Mutating a minibinder against a DUF2147 protein

The target is a DUF2147 domain-containing protein from Cyclobacterium.

Target sequence: MNLRQTQWLTKTVTLFFVSILTAFSFRAHAQIEGQWKDTEKGITIFIYEQEGKYFGRLISSEDAEQNKQIQENGKIVLLRDFEKKSDTKFCCGTIFQPKAKRTLDATLYLEDDKTLKINASYGFFSGTKYWKRL

Starting binder: DREEELIESFYVQFEWLGGDPEKISVENFSEETLEFAISVFKKLERKYNDPYFRKIREKLERRLEEIRREAQ

Predicted starting complex, target first:
């Protein structure tokens, strides 16, 4: 009786532990913070939270002149003031276009832990692009 | 000014796409917006000798023709 009870309890604890680990893995959500690559512009953006809002700083570029500006200026913030609406949606922020000197309205979507979808608009323009996590 | 806003929108889109004019999209423009944009870019094409305006005008006209064909 004690041996059978011990074996039963051991099997029950093992199955319970495995179930908890499986459920935890399925409930883990990607975080928006980190390094993201815009392959069309050849730039890397670091996304971070500050005071409950989300920002994106330009940290490197495939363009050598822009990399020089990054080293000289240090804090070029292109994504500004995004608000977390859910684990996957960050709205109501803006993206600065340095050459045009214009600011786009934007929303960011974490489609998975490695893919950021960006919807942006300005005047007649609306468009979508995707960044990859580095 | 609606003309100015249109021109600015194309310039912003150009930068958004990494400076590649072939990637400019007009797929979401309505027929009315296409007609307006064509008129604007025809004026720019006549005023300036830059192939960018001709390329955009041609893209707009192709999209308008496509929409009209699909409506048949």
């Amino acid at each position: 009786m004690n041996l059978r009870q011990t074996q039963w309890l051991t099997k029950t604890v093992t199955l319970f532990f495995v179930s908890i680990l499986t459920a935890f893995s399925f409930r883990a959500h990607a975080q928006i913070e980190g390094q993201w690559k815009d392959t069309e512009k050849g730039i890397t953006i670091f996304i971070y939270e500050q005071e409950g809002k989300y920002f994106g700083r330009l940290i490197s570029s495939e363009d050598a002149e822009q990399n020089k500006q990054i080293q000289e200026n240090g804090k070029i913030v292109l994504l500004r003031d995004f608000e977390k609406k859910s684990d996957t949606k960050f709205c109501c922020g803006t993206i600065f276009q340095p050459k045009a000197k214009r600011t786009l309205d934007a929303t960011l979507y974490l489609e998975d832990d490695k893919t950021l979808k960006i919807n942006a608009s300005y005047g007649f323009f609306s468009g979508t692009k995707y960044w990859k996590r580095l | 000014d609606r003309e100015e806003e249109l021109i600015e929108s194309f310039y912003v889109q150009f930068e958004w796409l990494g400076g590649d004019p072939e990637k400019i999209s007009v797929e979401n423009f309505s027929e009315e917006t296409l007609e307006f944009a064509i008129s604007v870019f025809k004026k720019l094409e006549r005023k300036y000798n830059d192939p960018y305006f001709r390329k955009i005008r041609e893209k707009l006209e192709r999209r308008l023709e496509e929409i009209r064909r699909e409506a048949q």

Every structure and every change in binding described here is computed, not measured.

The first trial makes Gln13Thr and Glu15Lys in the binder's first helix. Gln13 rests on the target's Phe125, while Glu15 forms a salt bridge with its Lys41, touches Gln97 and Lys99, and hydrogen bonds to the backbone of Lys99 and Ala100. The pair likely disfavors complex formation, and strongly. The binder docks differently, with Thr13 hydrogen bonding to the target's Gln97 and Arg102 and Lys15 finding no stable partner. A positive charge plausibly suits this lysine-lined spot poorly. The starting design remains the template, the best design so far.

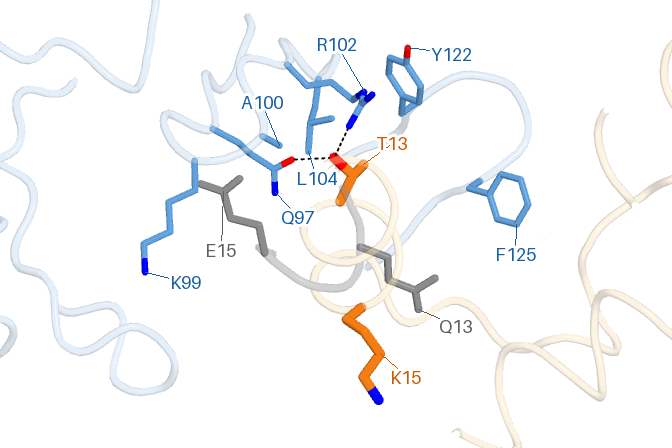
Gln13Thr and Glu15Lys, with old side chains in gray, new ones in orange, and target residues including Gln97, Arg102 and Phe125 in blue. In every panel, a dashed line is a polar contact in that particular model; the description keeps to bonds found in a majority of the models.

Next come Leu6Glu, Glu15Asp and Phe29Met. Leu6 and Phe29 both lie against Phe124 in a target loop, and Glu15 bridges to the target's Lys41. So here's the deal with this variant: it is predicted to bind much worse. The pose shifts, and Glu6 still meets Phe124, but Met29 and the binder's Arg2 and Glu5 do not. Asp15 only hydrogen bonds to the target's Gln97, perhaps being too short for the salt bridge.

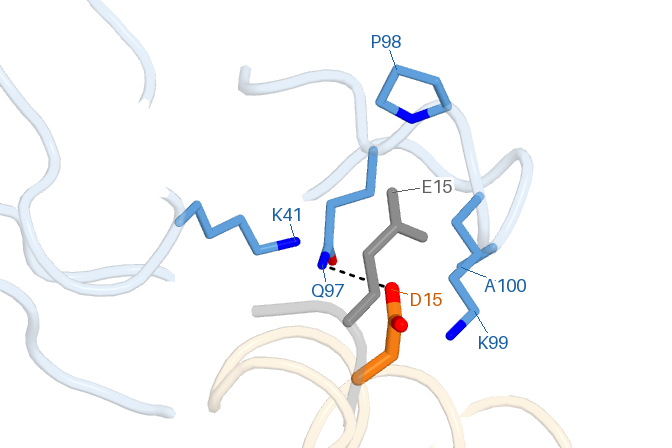
Glu15Asp beside the target's Lys41, Gln97 and Lys99.

Gln13Tyr and Trp16Gln follow. Gln13 touches the target's Phe125, and Trp16 nestles among its Ile95, Leu104, Ile118, Ala120, Phe125 and Lys129. Predicted affinity turns out far lower, and the binder cannot be placed reliably. A polar glutamine is probably a poor filler for that largely hydrophobic patch on the target's strands, though Tyr13 may contribute.

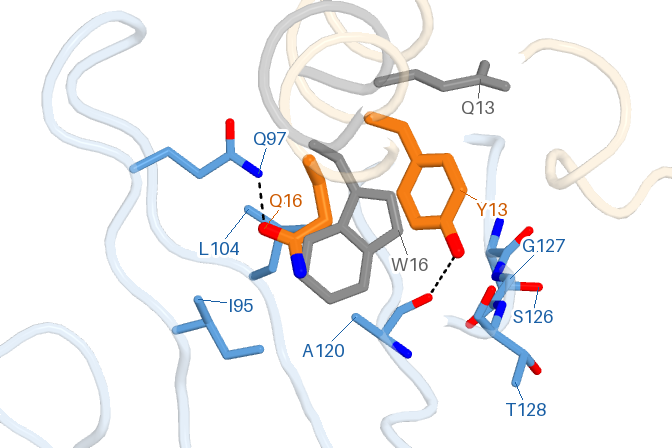
Trp16Gln and Gln13Tyr near the target's Ile95, Leu104 and Ala120.

The binder is then altered by Arg2Tyr, Val12Ile and Asn28Tyr. On the target, Arg2 touches Phe124, Val12 fits against Arg102, Leu104 and Tyr122, and Asn28 only grazes Ser126. The modelled grip is greatly loosened. With no trustworthy arrangement of the complex, contacts cannot say which mutation matters.

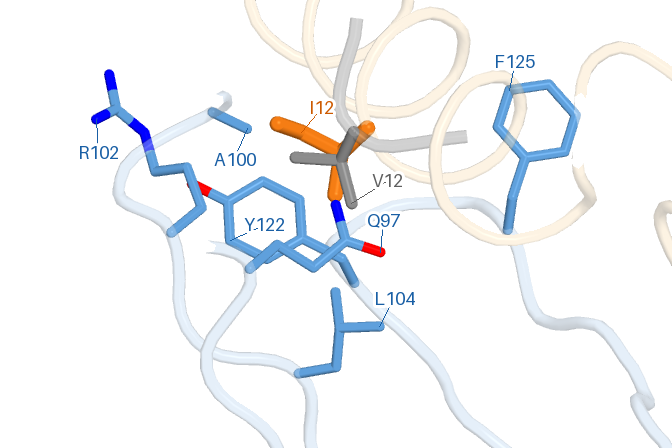
Val12Ile among the target's Arg102, Leu104 and Tyr122.

Gln13Tyr is now paired with Glu15Val, replacing the side chains that meet the target's Phe125 and Lys41, respectively. Assessed together, they leave the binder well behind the template in predicted binding. Tyr13 spreads over the target's Phe125, Ser126 and Gly127, and Val15 still touches Gln97 and Lys99, but only its backbone bonds to Lys41. The binder's Ser9 also loses its hydrogen bond to the target's Tyr122. These polar losses may outweigh the added aromatic surface.

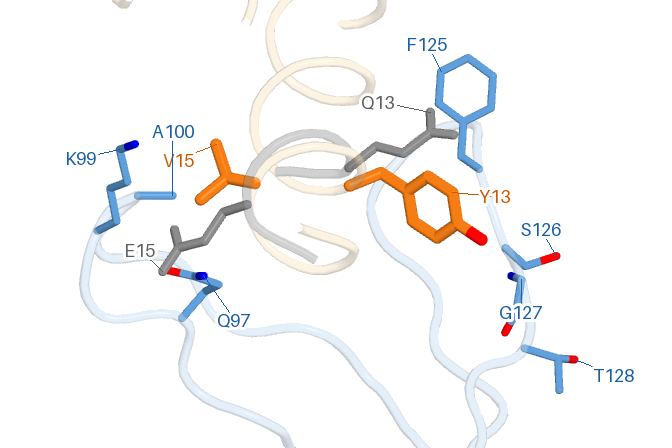
Gln13Tyr and Glu15Val with the target's Gln97, Lys99, Phe125 and Gly127.

Another trial combines Leu6Gly, Leu17Ile and Phe36Val. Leu6 leans on the target's Phe124, while Leu17 and Phe36 merely brush its Glu40 and Phe124, respectively. The combination likely works heavily against complex formation, and the binder's position becomes uncertain. Glycine removes a hydrophobic contact and tends to weaken helices, so the binder's own fold may suffer too.

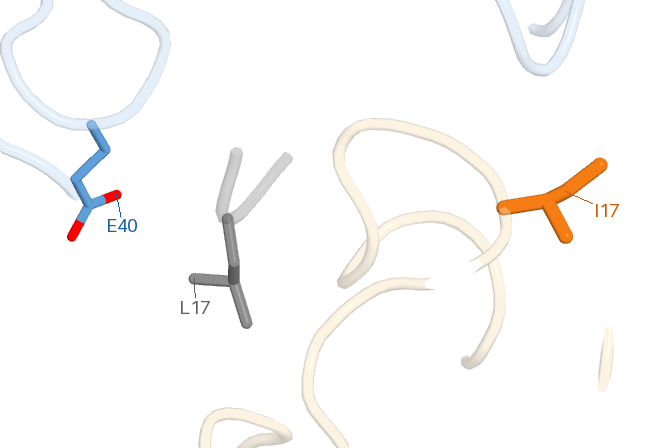
Leu17Ile near the target's Glu40, with the variant laid onto the template's pose.

Tyr11Leu, Trp16Asp and Gly18His come next. Tyr11 touches the target's Ala100, Trp16 fills the patch around its Leu104, and Gly18 sits just within reach of its Glu40 and Lys41. The deal here is that the variant is expected to bind far worse, with no dependable docking. Aspartate at 16 is a natural suspect, since burying a charge among hydrophobic side chains is costly.

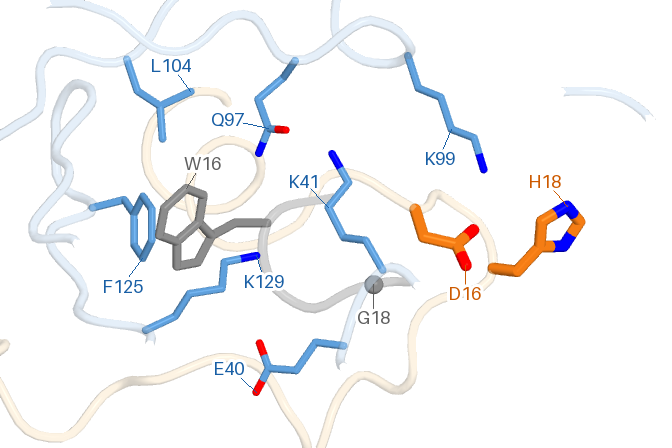
Trp16Asp and Gly18His, overlaid on the template's pose, near the target's Glu40, Lys41 and Leu104.

The next set is Glu8Trp, Val12Ile and Trp16Gln. Glu8 makes a salt bridge with the target's Arg102 and a hydrogen bond to its Tyr122, Val12 touches both, and Trp16 covers the hydrophobic patch. Computed affinity comes out much lower, and no convincing complex emerges. Giving up a charge pair and a large aromatic anchor together is plausibly too much.

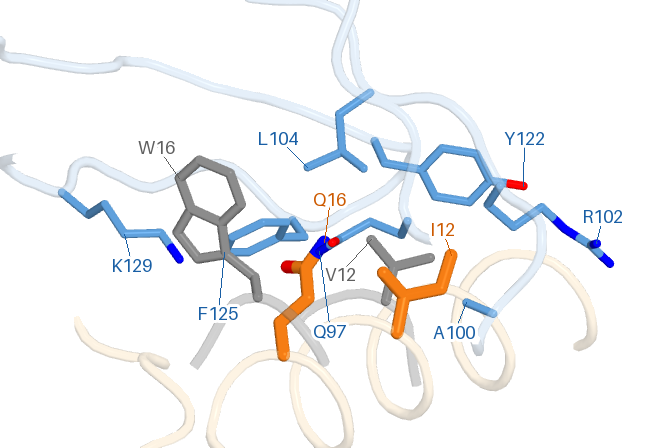
Trp16Gln and Val12Ile, overlaid on the template's pose, with the target's Arg102, Leu104 and Tyr122.

Ser9Tyr, Glu15Trp and Trp16Gln alter the binder next. Ser9 hydrogen bonds to the target backbone at Tyr122 and Phe124, Glu15 pairs with the target's Lys41, and Trp16 reaches its Leu104 and Ile118. The predicted hold is sharply weakened, and the pose is unresolved. Tyrosine may not fit where serine tucks in, and a tryptophan at 15 apparently cannot stand in for the one at 16.

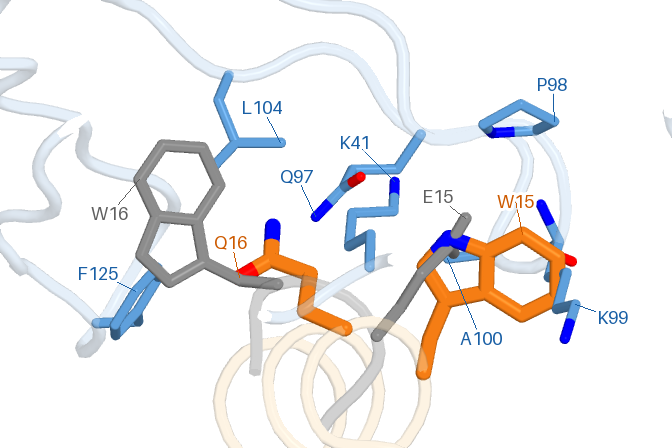
Glu15Trp and Trp16Gln, overlaid on the template's pose, near the target's Lys41, Lys99 and Leu104.

Arg2Tyr and Glu15Phe put aromatic rings in place of an arginine touching the target's Phe124 and the glutamate bridging to its Lys41. On assessment, the binder is predicted to underperform the template by a wide margin. Tyr2 keeps the Phe124 contact, and Phe15 lies against the target's Lys99 and Ala100 without the salt bridge or hydrogen bonds. That points to position 15 as the likelier cause, although it is not tested alone.

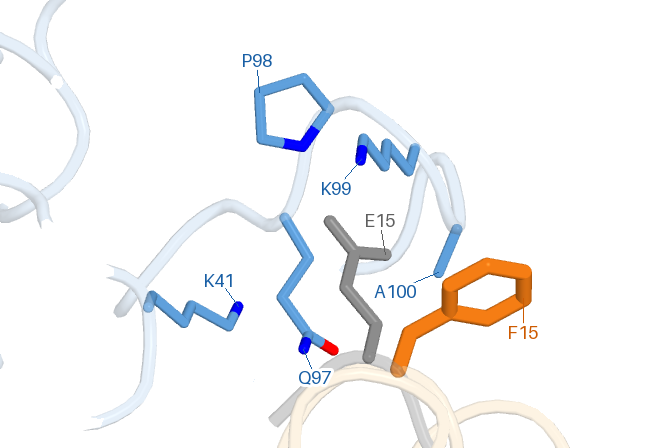
Glu15Phe beside the target's Lys41, Lys99 and Ala100.

Leu6Gly, Trp16Leu and Gly18Asp are tried together. On the target, Leu6 meets Phe124, Trp16 occupies the hydrophobic patch, and Gly18 skims Glu40 and Lys41. These mutations likely set complex formation back a long way, leaving no reliable pose. Leucine is hydrophobic but may cover too little of the patch, and the helical glycine is an equally fair suspect.

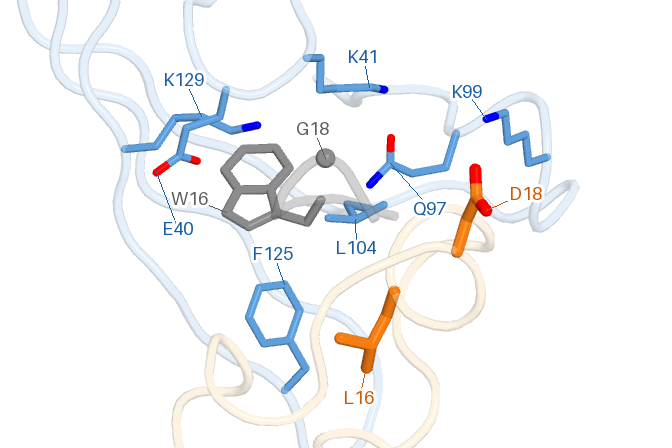
Trp16Leu and Gly18Asp, overlaid on the template's pose, near the target's Lys41, Leu104 and Lys129.

Leu6Tyr and Ser9Gly both face the target's Phe124, which Leu6 touches and whose backbone, along with that of Tyr122, hydrogen bonds to Ser9. Here's how this variant fares: it is modelled to bind much worse. Tyr6 reaches both Phe124 and Phe125, but Gly9 makes only glancing contact, and the binder's Arg2 and Glu5 leave the loop. The serine hydroxyl probably helps pin the helix there.

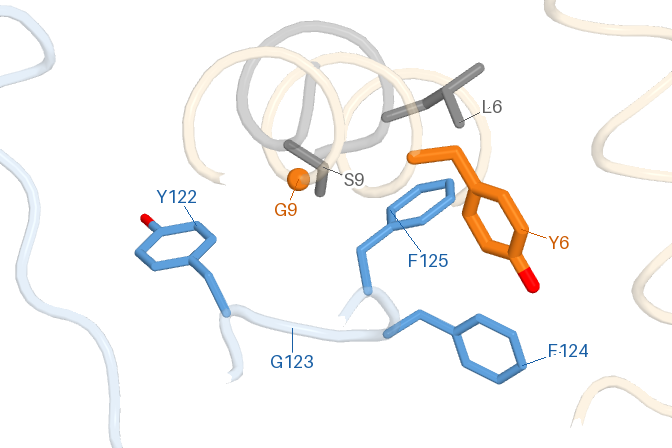
Ser9Gly and Leu6Tyr against the target's Tyr122, Gly123, Phe124 and Phe125.

Then come Gln13Arg, Lys23Ala and Thr33Gly. Gln13 touches the target's Phe125, Lys23 hardly reaches its Glu40, and Thr33, in the binder's second helix, meets its Phe124. Predicted affinity ends up far lower, with no credible placement. A long charged arginine and another helical glycine are both possible liabilities, but there are no contacts to decide between them.

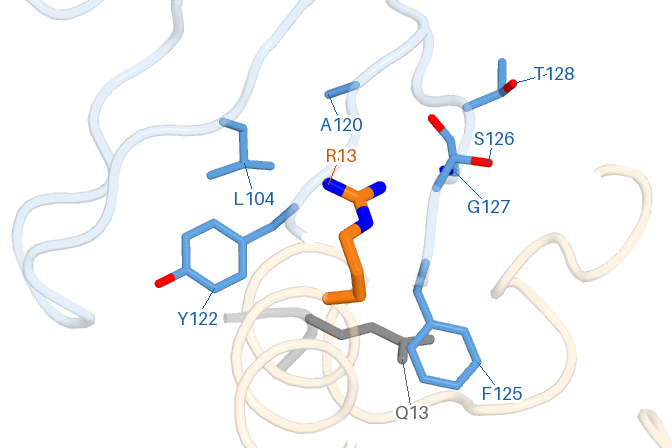
Gln13Arg near the target's Ala120, Phe125 and Gly127.

The binder is changed by Arg2Val and Thr33Tyr, at positions that both touch the target's Phe124. Its computed grip slackens greatly. Val2 has no lasting contact, Tyr33 only skims the ring, and the binder's Leu6 loses it as well. Phe124 seems to need a close-fitting cradle, which these size changes disturb.

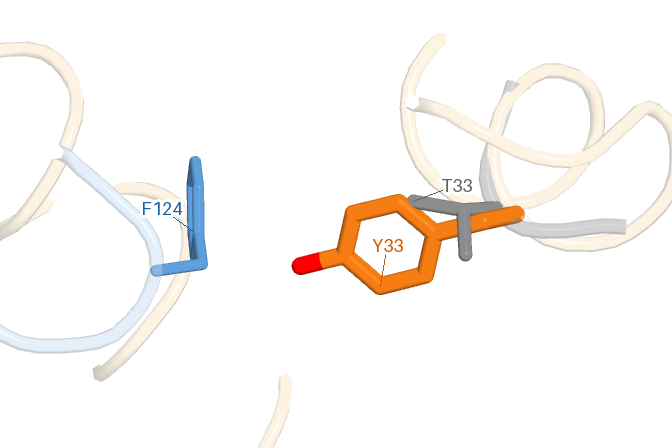
Thr33Tyr beside the target's Phe124, with the old binder laid onto the new pose.

Leu6Ile, Glu8Ile and Val12Ile line the first helix with isoleucine. Leu6 meets the target's Phe124, Glu8 bonds with its Arg102 and Tyr122, and Val12 sits between those two and Leu104. Assessed as a set, they fall far short of the template in predicted binding. All stay in contact, and Ile12 even adds the target's Gln97 and Phe125, but Ile8 cannot form a salt bridge or side-chain hydrogen bond. That loss, or crowding at 12, could explain the drop.

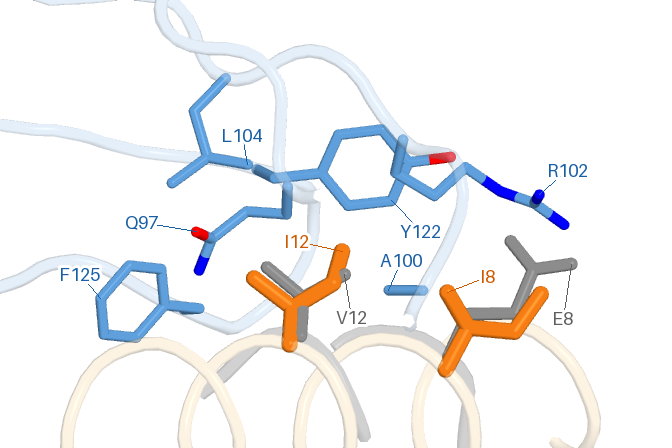
Val12Ile and Glu8Ile with the target's Arg102, Leu104 and Tyr122.

Tyr11Arg, Gln13Trp and Phe36Lys replace residues that touch the target's Ala100, touch its Phe125 and graze its Phe124, respectively. They likely disfavor the complex to a large degree. Trp13 makes broad contact, from the target's Leu104 and Ala120 to Gly127, yet Arg11 lands close to the like-charged Arg102 and Lys36 engages nothing steadily. The binder's Ser9 again loses its bond to the target's Tyr122. Repulsion and a nudged helix may cancel any gain from the tryptophan.

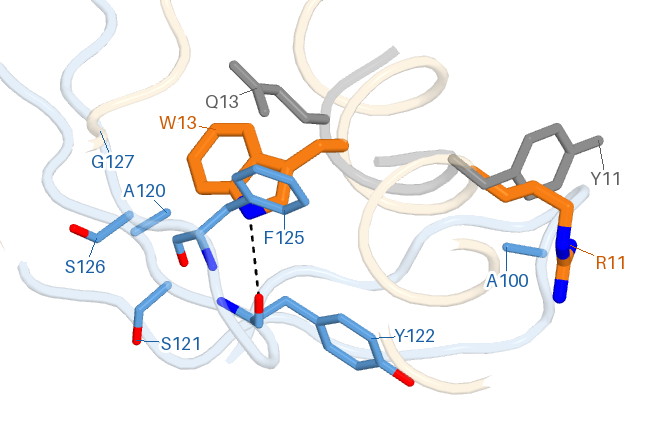
Gln13Trp and Tyr11Arg near the target's Ala100, Ala120 and Phe125.

Trp16Phe, Leu17Gln and Gly18Asp change the end of the first helix and the loop after it. Trp16 fills the target's hydrophobic patch, Leu17 brushes its Glu40, and Gly18 brushes Glu40 and Lys41. So here's the deal: this variant is predicted to bind better, and it becomes the template. Phe16 keeps the target's Ile95, Leu104, Ala120 and Lys129, and Gln17 hydrogen bonds to the backbone of its Thr128. Asp18 forms salt bridges with the target's Lys41 and Lys129, despite sitting near its acidic Asp38 and Glu40. Keeping an aromatic anchor while adding polar bonds around it plausibly explains the gain. No one mutation can take the credit, and Asp18 did not rescue the earlier variant with Gly6 and Leu16.

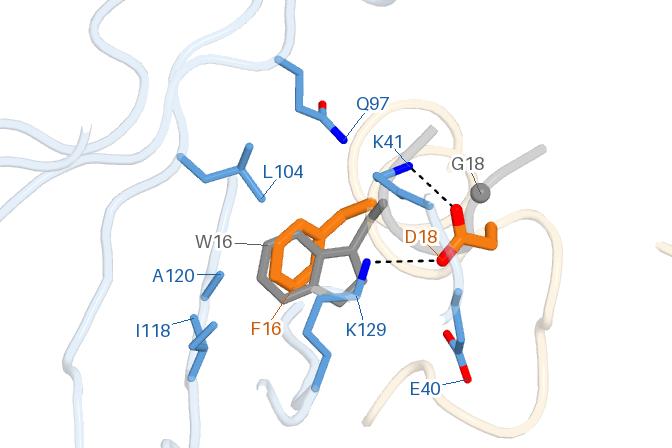
Trp16Phe and Gly18Asp with the target's Glu40, Lys41, Leu104 and Lys129.

On this template come Val12Ala and Gln13Thr. Val12 touches the target's Arg102, Leu104 and Tyr122, and its backbone bonds to Gln97. Gln13 lies on the target's Phe125 and Ser126 and hydrogen bonds to the backbone of Ala120 and Gly127. Predicted affinity turns out higher, and both mutations join the template. Ala12 keeps valine's partners, while Thr13 keeps the packing but not the hydrogen bonds. The binder's Ser9 gains a bond to the target's Phe125 backbone and Tyr11 one to Arg102, though Glu8 loses its bond to Tyr122. Smaller side chains may let the helix settle closer. Thr13 also appeared in the first trial, so its effect seems to depend on its company.

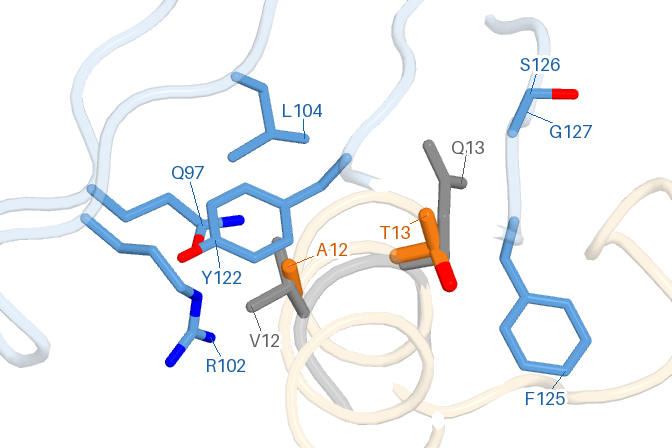
Val12Ala and Gln13Thr against the target's Arg102, Leu104, Tyr122 and Phe125.

The binder is next altered by Ala12Asn, Val26Pro and Phe36Ala. On the target, Ala12 sits against Arg102, Leu104 and Tyr122, Val26 touches Phe125, and Phe36 just reaches Phe124. The expected grip is drastically loosened and the docking is uncertain, so the template stays. Asparagine may be too large and polar for position 12, while the other mutations could disturb the binder's fold.

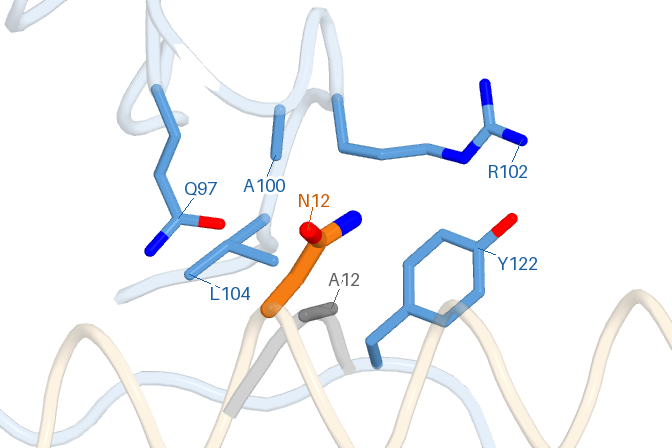
Ala12Asn among the target's Gln97, Arg102, Leu104 and Tyr122.

The best design overall carries Val12Ala, Gln13Thr, Trp16Phe, Leu17Gln and Gly18Asp. It is predicted to bind far better than the start, with a confidently modelled interface.

Final binder: DREEELIESFYATFEFQDGDPEKISVENFSEETLEFAISVFKKLERKYNDPYFRKIREKLERRLEEIRREAQ

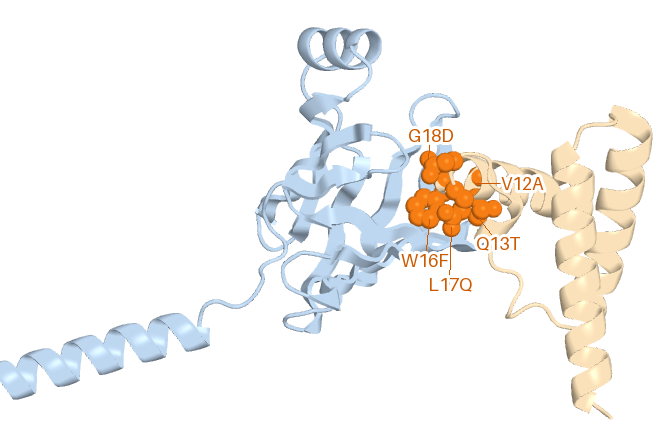
The whole final complex, with the target in pale blue, the binder in pale orange and the side chains that differ from the start as orange spheres.

For this target, the predictions favor a helix laid across its strands, with an aromatic residue at binder position 16, phenylalanine in the best design, on the patch around the target's Leu104, Ile118 and Ala120. They favor small side chains along the same face: Ser9 to bond with the target backbone at Tyr122, Phe124 and Phe125, and Ala12 and Thr13 to fit closely beside it. The target's Phe124 and Phe125 want a largely hydrophobic cradle, supplied by the binder's Leu6, Phe10, Val26, Phe29 and Thr33, among others. Around the rim, the binder's Glu8 and Glu15 pair with the target's Arg102, Asp18 pairs with its Lys41 and Lys129, and Gln17 bonds to its Thr128 backbone.

The predictions disfavor variants with a non-aromatic residue at 16, bulky residues at 9, 12 or 13, glycine in the helices, lost glutamates at 8 or 15, or positive charge facing the target's lysines and Arg102. Every trial changes several residues at once, so these preferences are inferred from combinations.